Mutating an antibody Fv against mouse kininogen-1

The target is a cystatin kininogen-type domain of mouse kininogen-1: TDSPDLEPVLKHSIEHFNNNTDHSHLFTLRKVKSAHRQVVAGLNFDITYTIVQTNCSKERFPSLHGDCVALPNGDDGECRGNLFMDINNKIANFSQSCTLYSGD

The starting Fv, numbered sequentially along each chain (H: heavy, L: light; target residues take no prefix): VH: QVQLVQSGAEVKKPGSSVKVSCKASGGTFGGVSYSWVRQAPGQGLEYLGYIIPAFNILRYNQKFKGRVTITADKSTSTAYMELSSLRSEDTAVYYCARRPSPDHKDGPFAYWGQGTMVTVSS VL: DVVMTQSPLSLPVTLGQPASISCRSSQSLEDPEGNLYLYWFQQRPGQSPRRLIYKLSNRDSGVPDRFSGSGSGTDFTLKISRVEAEDVGVYYCMQESHSPPTFGQGTKLEIK

In silico complex, binder last:
């Protein structure tokens, strides 16, 4: 879970979630639960990770920045992603499935 | 113009499951959230969760953790909500509802289905 | 969960007179930018809910201008300037500022 190849993949994954949810706030990575990679003229990834709602609203912030902090009572989520990163570090065949949990 | 048509009323025994369908027409299906809300007889509205079918993004109210499953079938423009381990307290009208657009500025629950009565009794 | 408390629970009104429905939240609904994610719904007898007001004070398309929403912090009001027979039903407030979205218990408006 500490592979340097994983950082751009996770960044892409979080940006994809934030761009495609109709939630009013941006989410950030909380934890990588598992990551599997396979070398096939590039890297196939199968990643399970968690995300958390931040205090940054999409109306004010188009993307995450360093002052966005997790909200203790905001939505949490778990995501699974599959993707290919080619030898030029371009992401292809990206898929993502996320489930958010609200309330306590 | 947007229409949400739900499946018919159901009578269920405690411990069983129910799956309610919500067929959408009059707009694009996959890029907006389809939400589920229920109303027990005589009172209140309660949020269950949603799906954004194009992106397979789900949201669940934690109160129903493990009992609610929300799915969608893009080929038929239909969202589904399944509630398992039914109790008498789950007797309610179940509604699907939709946002007007993917834009977060318009807010949720703009269009509503007609409702599906689910009665749980022995 | 944020509790939304409506008053009154029953509101008999004479046709042509104003009506006012109060909604109070257990936590502030303002975000740091001052946005208020408060909504009002109308449910006529035997029908599905219909959204009237989104984000505090914005009327949905087709909603008469006799309906208005206002408020700040934890205190919110739906006003009907002149009640008509078609306004009979139950009115709900809802918040989306905190997760999960939660609804008030409803206010039944009746013509007396």
């Amino acid at each position: 879970t500490d592979s340097p190849d994983l950082e751009p993949v996770l960044k892409h994954s979080i940006e994809h979630f934030n761009n495609n949810t109709d939630h009013s706030h941006l989410f950030t990575l909380r934890k990588v639960k598992s990551a599997h990679r396979q070398v096939v003229a590039g890297l196939n990834f199968d990643i399970t990770y968690t995300i958390v709602q931040t205090n940054c609203s999409k109306e004010r912030f188009p993307s995450l920045h360093g002052d966005c902090v997790a909200l203790p009572n905001g939505d949490d989520g778990e995501c699974r992603g599959n993707l290919f990163m080619d030898i030029n570090n371009k992401i292809a065949n990206f898929s993502q499935s996320c489930t958010l949990y609200s309330g306590d | 113009q947007v229409q949400l048509v739900q499946s018919g009323a159901e009578v269920k025994k405690p411990g069983s499951s129910v799956k309610v369908s919500c067929k959408a027409s009059g707009g694009t299906f996959g890029g907006v959230s389809y939400s589920w809300v229920r109303q027990a007889p005589g009172q209140g509205l309660e949020y269950l969760g949603y799906i954004i079918p194009a992106f397979n993004i789900l949201r669940y109210n934690q109160k129903f953790k493990g009992r609610v499953t929300i799915t969608a079938d893009k080929s038929t423009s239909t969202a589904y909500m399944e509630l398992s381990s039914l109790r008498s307290e789950d007797t309610a009208v179940y509604y699907c509802a939709r946002r007007p657009s993917p834009d977060h500025k318009d807010g949720p629950f703009a269009y509503w289905g007609q409702g599906t009565m689910v009665t749980v009794s022995s | 969960d944020v509790v939304m408390t409506q008053s009154p629970l029953s509101l008999p009104v004479t046709l042509g007179q104003p009506a006012s429905i109060s909604c109070r939240s257990s936590q502030s609904l303002e975000d740091p930018e001052g946005n208020l994610y408060l909504y009002w719904f109308q449910q006529r007898p035997g029908q599905s809910p219909r959204r009237l007001i989104y984000k505090l004070s914005n009327r949905d398309s087709g909603v008469p201008d006799r309906f208005s929403g206002s408020g700040s912090g934890t205190d919110f009001t739906l006003k009907i300037s002149r009640v008509e027979a078609e306004d009979v039903g139950v009115y709900y407030c809802m918040q989306e500022s905190h997760s999960p979205p939660t609804f008030g218990q409803g206010t039944k408006l009746e013509i007396k």

Every structure here, and every call on whether binding rises, falls or holds, is computed rather than measured.

Step 1. In the presence of H:R59F, predicted binding is greatly enhanced. The starting design has no reliable placement on the target, whereas the mutant settles with this CDR-H2 phenylalanine against target H23, D75, L100, Y101 and S102. A flat, nonpolar ring probably suits this partly hydrophobic patch better than a flexible, charged arginine. This becomes the running best.

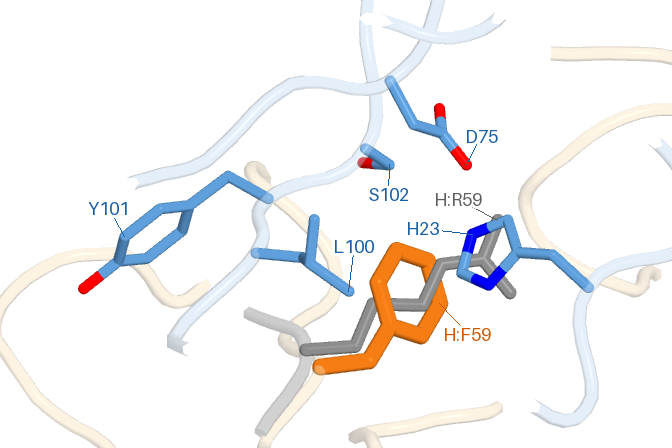
H:R59F with target H23, D75, L100, Y101 and S102; the old side chain is gray, the new one orange and the target blue. The close-ups each come from a single predicted structure, whose polar contacts are dashed; some don't hold up in repeat predictions, and the text doesn't count them.

Step 2. Following H:Y50G, the modelled complex shows severely impaired binding. The tyrosine hydrogen-bonds to target T21 and H23 and rests against D22; with glycine, the Fv no longer docks convincingly. Removing the whole side chain may leave a cavity or loosen CDR-H2. The mutation is dropped.

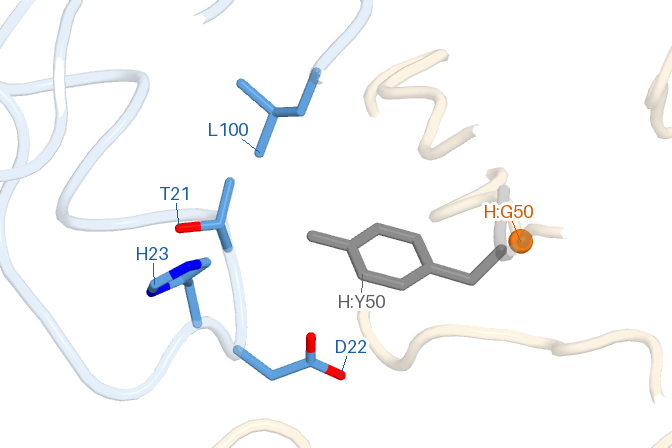
H:Y50G with target T21, D22, H23 and L100.

Step 3. H:L58I/L:E33D is predicted to be indistinguishable from the running best. Isoleucine loses leucine's contact with target T99 but keeps the backbone hydrogen bonds to C98 and L100, suggesting that the main chain matters most here. The shorter CDR-L1 acid trades contact with target R60 for a hydrogen bond to S57, close to negatively charged E59. Neither mutation is kept.

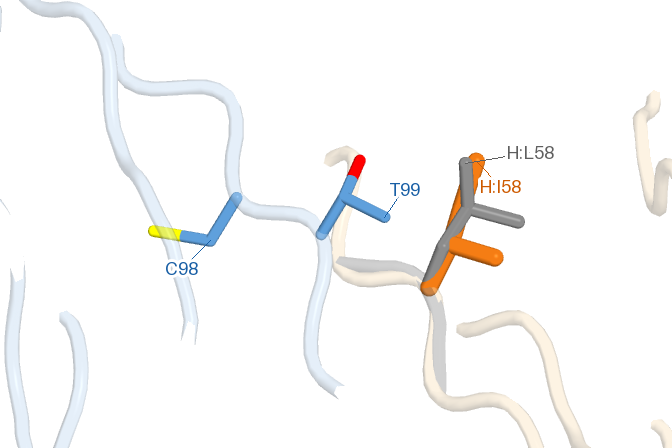
H:L58I with target C98 and T99.

Step 4. With H:R99T present, predicted binding is diminished. The CDR-H3 arginine forms a salt bridge with target D22, which threonine hardly reaches. D22 also ends up near another acid, L:E96, so it probably needs a positive partner. Arginine stays.

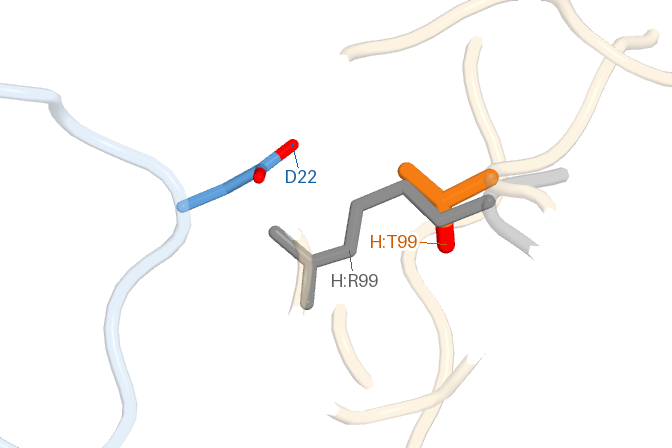
H:R99T with target D22.

Step 5. Following H:L58I/H:F59R, computed binding falls sharply. The phenylalanine's packing around target L100 and Y101 disappears, and no dependable binding mode remains. Since H:L58I is tolerated in step 3, the returning arginine is the likelier cause. Both are discarded.

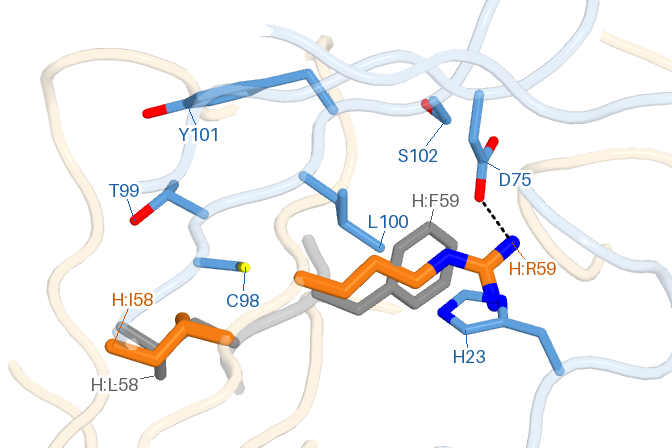
H:L58I/H:F59R with target H23, D75 and C98 through S102.

Step 6. H:I52Y/H:I57L is expected to bind more loosely than the running best. H:Y52 keeps target D22 but loses T21, while H:L57 gives up N20 and reaches C98 and L100. Nearby, H:S33 loses its hydrogen bond to D22, and H:Y50 switches one from T21 to D22. The new shapes may unsettle the fit at the end of the target's helix, though neither can be blamed alone. The pair is dropped.

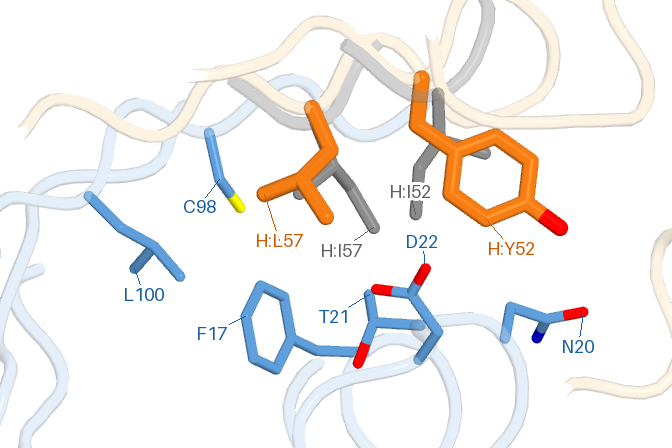
H:I52Y/H:I57L with target F17, N20, T21, D22, C98 and L100.

Step 7. In the presence of H:F55Y/H:I57Y, predicted binding appears unaffected. The tyrosines keep the old packing on and beside the target's helix and add hydrogen bonds to H16, N20 and Q96. Meanwhile H:N56 loses its backbone bond to C98 and H:Y50 its bond to T21, so gains and losses may cancel. The running best stands.

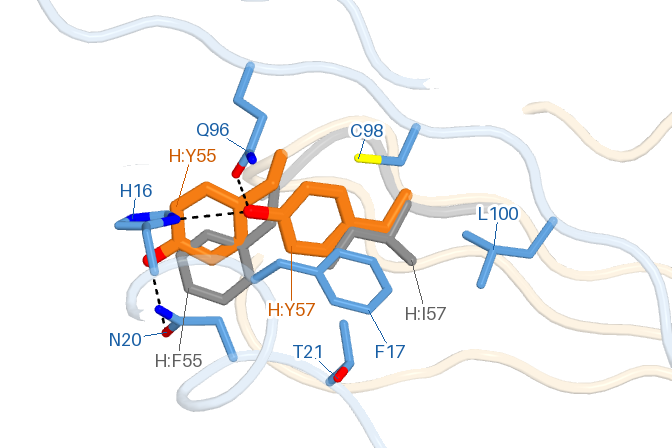
H:F55Y/H:I57Y with target H16, F17, N20, T21, Q96 and C98.

Step 8. Following H:Y50N/H:N56W, the modelled complex shows improved binding, and both mutations carry forward. The contacts do not readily explain why: H:N50 makes no lasting target contact, and H:W56 simply preserves the contact with S97 and backbone bond to C98. Evidently the hydrogen bonds of H:Y50 are dispensable here, which points to a structural problem with glycine in step 2.

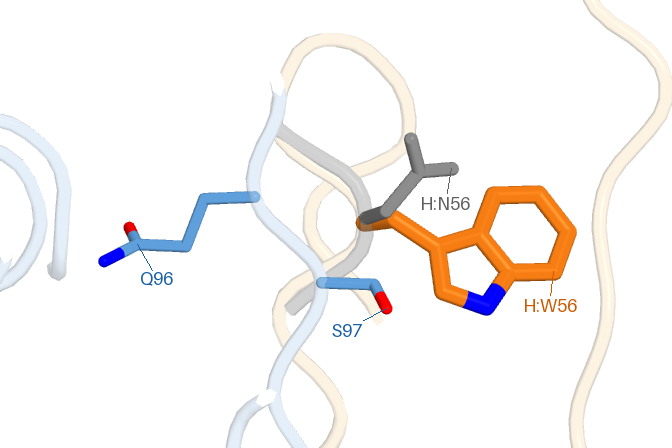
H:N56W with target Q96 and S97.

Step 9. For H:L58I/H:H104Y/L:E33W, the prediction is roughly a tie with the running best. H:I58 again keeps its backbone bonds, the CDR-H3 tyrosine adds contacts with target D22 and K58, and the tryptophan lies against E59 as well as R60. Target E59 swaps its salt-bridge partner from L:K55 to H:K105. Extra aromatic bulk along this loop seems to buy little, and nothing is kept.

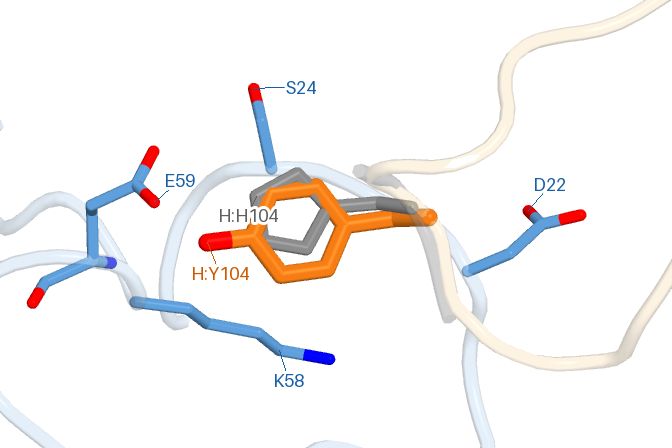
H:H104Y with target D22, S24, K58 and E59.

Step 10. With H:H104S/L:E33D/L:S99T present, computed binding is diminished. Serine gives up histidine's contacts with target S24 and E59, L:D33 puts negative charge near E59, and the L:K55 salt bridge to E59 breaks. L:T99 retains the hydrogen bond to target D75, so poorer surroundings for E59 are a plausible cause. All three are set aside.

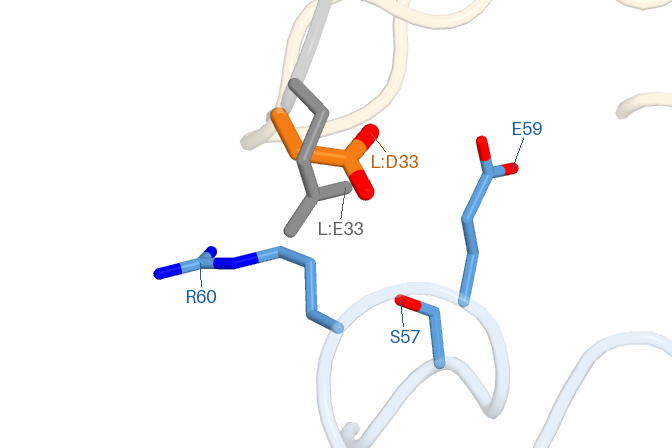
L:E33D with target S57, E59 and R60.

Step 11. Following H:F55Y/L:Y37H, modelled binding is essentially unchanged. H:Y55 adds a hydrogen bond to target N20 and touches H16, while the shorter L:H37 loses the tyrosine's hydrogen bond to E59. One may offset the other, or both may matter little. Neither is adopted.

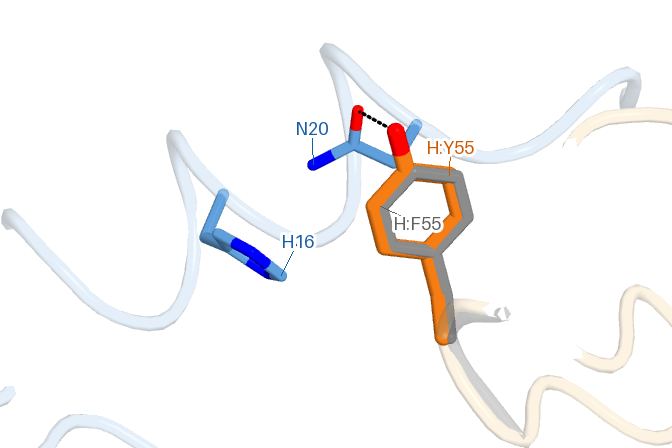
H:F55Y with target H16 and N20.

Step 12. H:F55Y/H:F59R/L:E33D is predicted to bind far more loosely than the running best. The old residues touch target N20, the patch around L100, and R60, respectively; the mutant cannot be placed with any certainty. H:F55Y and L:E33D both appear in earlier neutral combinations, so suspicion again falls on H:F59R. The set is rejected.

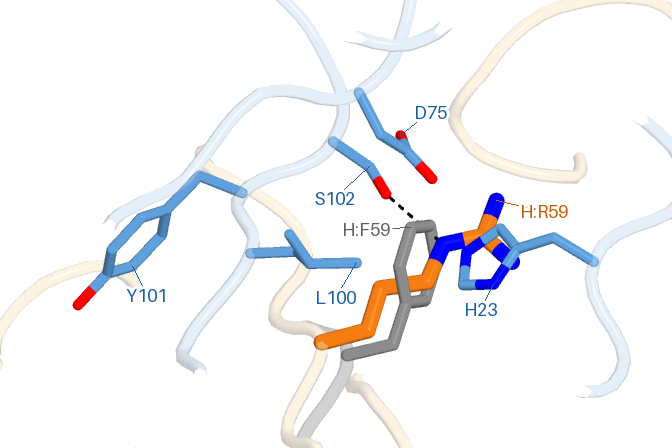
H:F59R with target H23, D75, L100, Y101 and S102.

Step 13. In the presence of H:I52K/H:W56S/L:P100L, predicted binding is enhanced, giving a new running best. Where isoleucine only leans on target T21, lysine forms a salt bridge with D22 and a hydrogen bond to the N20 backbone. H:S56 keeps tryptophan's contacts with S97 and C98, and L:L100, in CDR-L3, still touches S102. Another positive charge beside D22 is the most appealing explanation, although no variant isolates it.

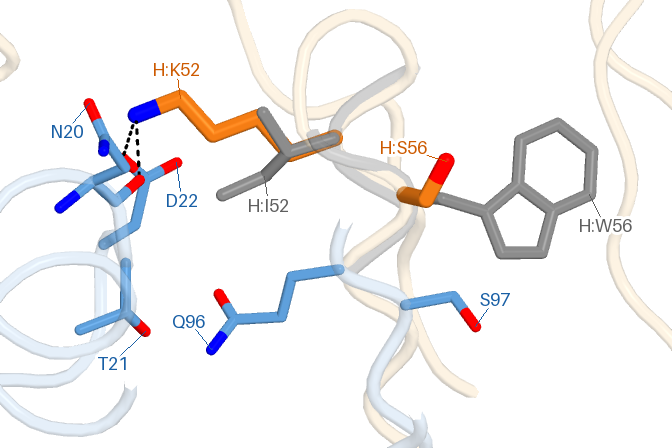
H:I52K/H:W56S with target N20, T21, D22, Q96 and S97.

Step 14. Following H:F55S/H:S56L, the modelled complex shows impaired binding. The small H:S55 only grazes target N20, which the phenylalanine rests against, and L:Y37 loses its hydrogen bond to E59. H:L56 makes the same contacts as asparagine, tryptophan and serine, so the missing ring is the likelier problem. Both are dropped.

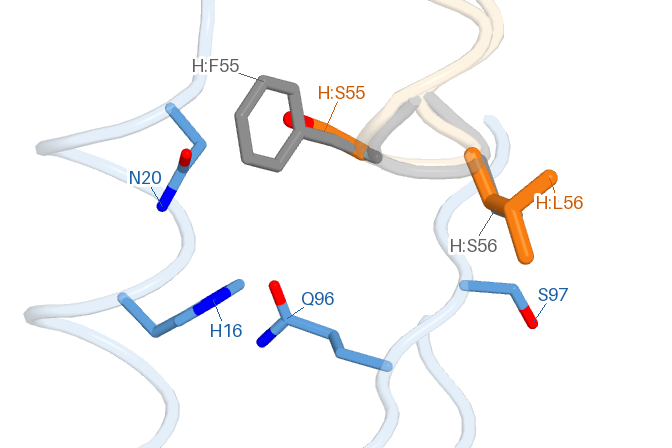
H:F55S/H:S56L with target H16, N20, Q96 and S97.

Step 15. H:F55H/H:F59V/L:L100Q is expected to be a weaker binder than the running best. Histidine and glutamine keep their contacts with target N20 and S102, respectively, and add hydrogen bonds. Valine, however, reaches only target L100, abandoning D75, Y101 and S102, which suggests that this patch needs size as well as hydrophobicity. None carries forward.

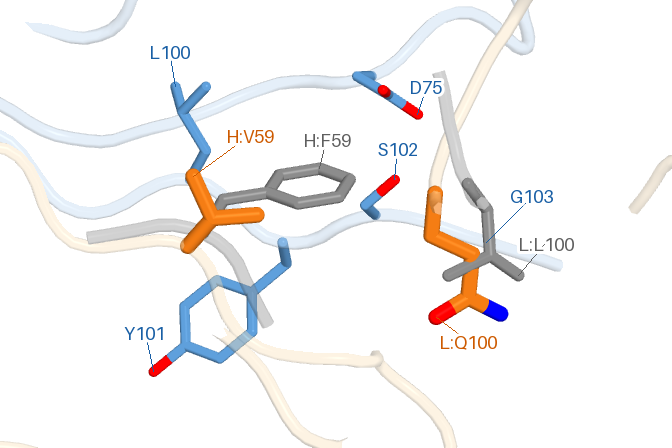
H:F59V/L:L100Q with target D75 and L100 through G103.

Step 16. With H:F59R/L:E33D present, predicted binding is slightly diminished. This time the Fv stays docked: arginine loses the contact with target Y101 but still touches L100, forms a salt bridge with D75 and hydrogen-bonds to S102. L:D33 again sits near the like-charged E59. The mutations from step 13 may anchor the complex enough to accommodate arginine. The pair is not kept.

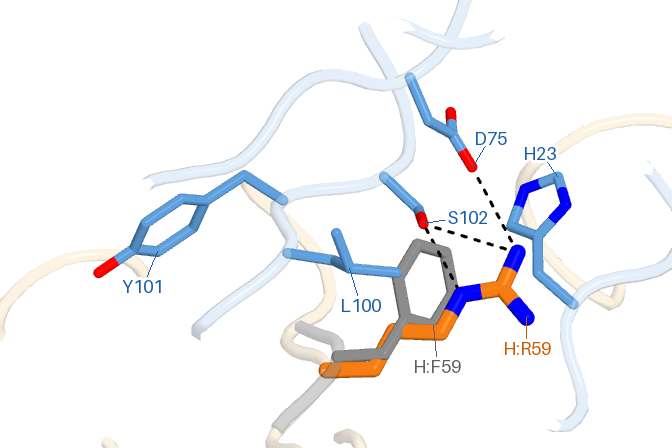
H:F59R with target H23, D75, L100, Y101 and S102.

The best design overall comes from step 13. It carries H:Y50N/H:I52K/H:N56S/H:R59F/L:P100L and is predicted to bind far better than the start, with moderate confidence in its interface.

Final sequence: VH: QVQLVQSGAEVKKPGSSVKVSCKASGGTFGGVSYSWVRQAPGQGLEYLGNIKPAFSILFYNQKFKGRVTITADKSTSTAYMELSSLRSEDTAVYYCARRPSPDHKDGPFAYWGQGTMVTVSS VL: DVVMTQSPLSLPVTLGQPASISCRSSQSLEDPEGNLYLYWFQQRPGQSPRRLIYKLSNRDSGVPDRFSGSGSGTDFTLKISRVEAEDVGVYYCMQESHSLPTFGQGTKLEIK

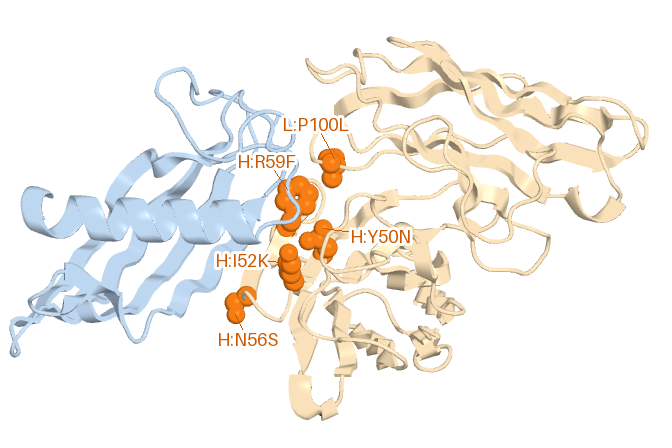
The final complex, with the target pale blue, the binder pale orange and side chains that differ from the start as orange spheres.

What does this target want? The predictions favor a CDR-H2 that runs along its strand, with H:S56, H:L58 and the framework residue H:Y60 making backbone hydrogen bonds to target C98, L100 and S102. That pairing survives quite different side chains at H:56. Beside it, they favor phenylalanine at H:59, along with an aromatic ring at H:55 and isoleucine at H:57 against the target's helix, where tyrosines also seem tolerated.

They also favor positive charge around target D22, supplied by H:R99 and probably helped by H:K52. Hydrogen-bond donors complete the modelled interface, with L:Y37 facing target E59 and L:S99 facing D75.

The changes to avoid are glycine at H:50, arginine at H:59 and loss of the charge at H:99. Combined mutations also argue, less firmly, against small residues at H:55 or H:59 and against stripping target E59 of its partners. Extra bulk or hydrogen bonds alone do not reliably improve predicted binding.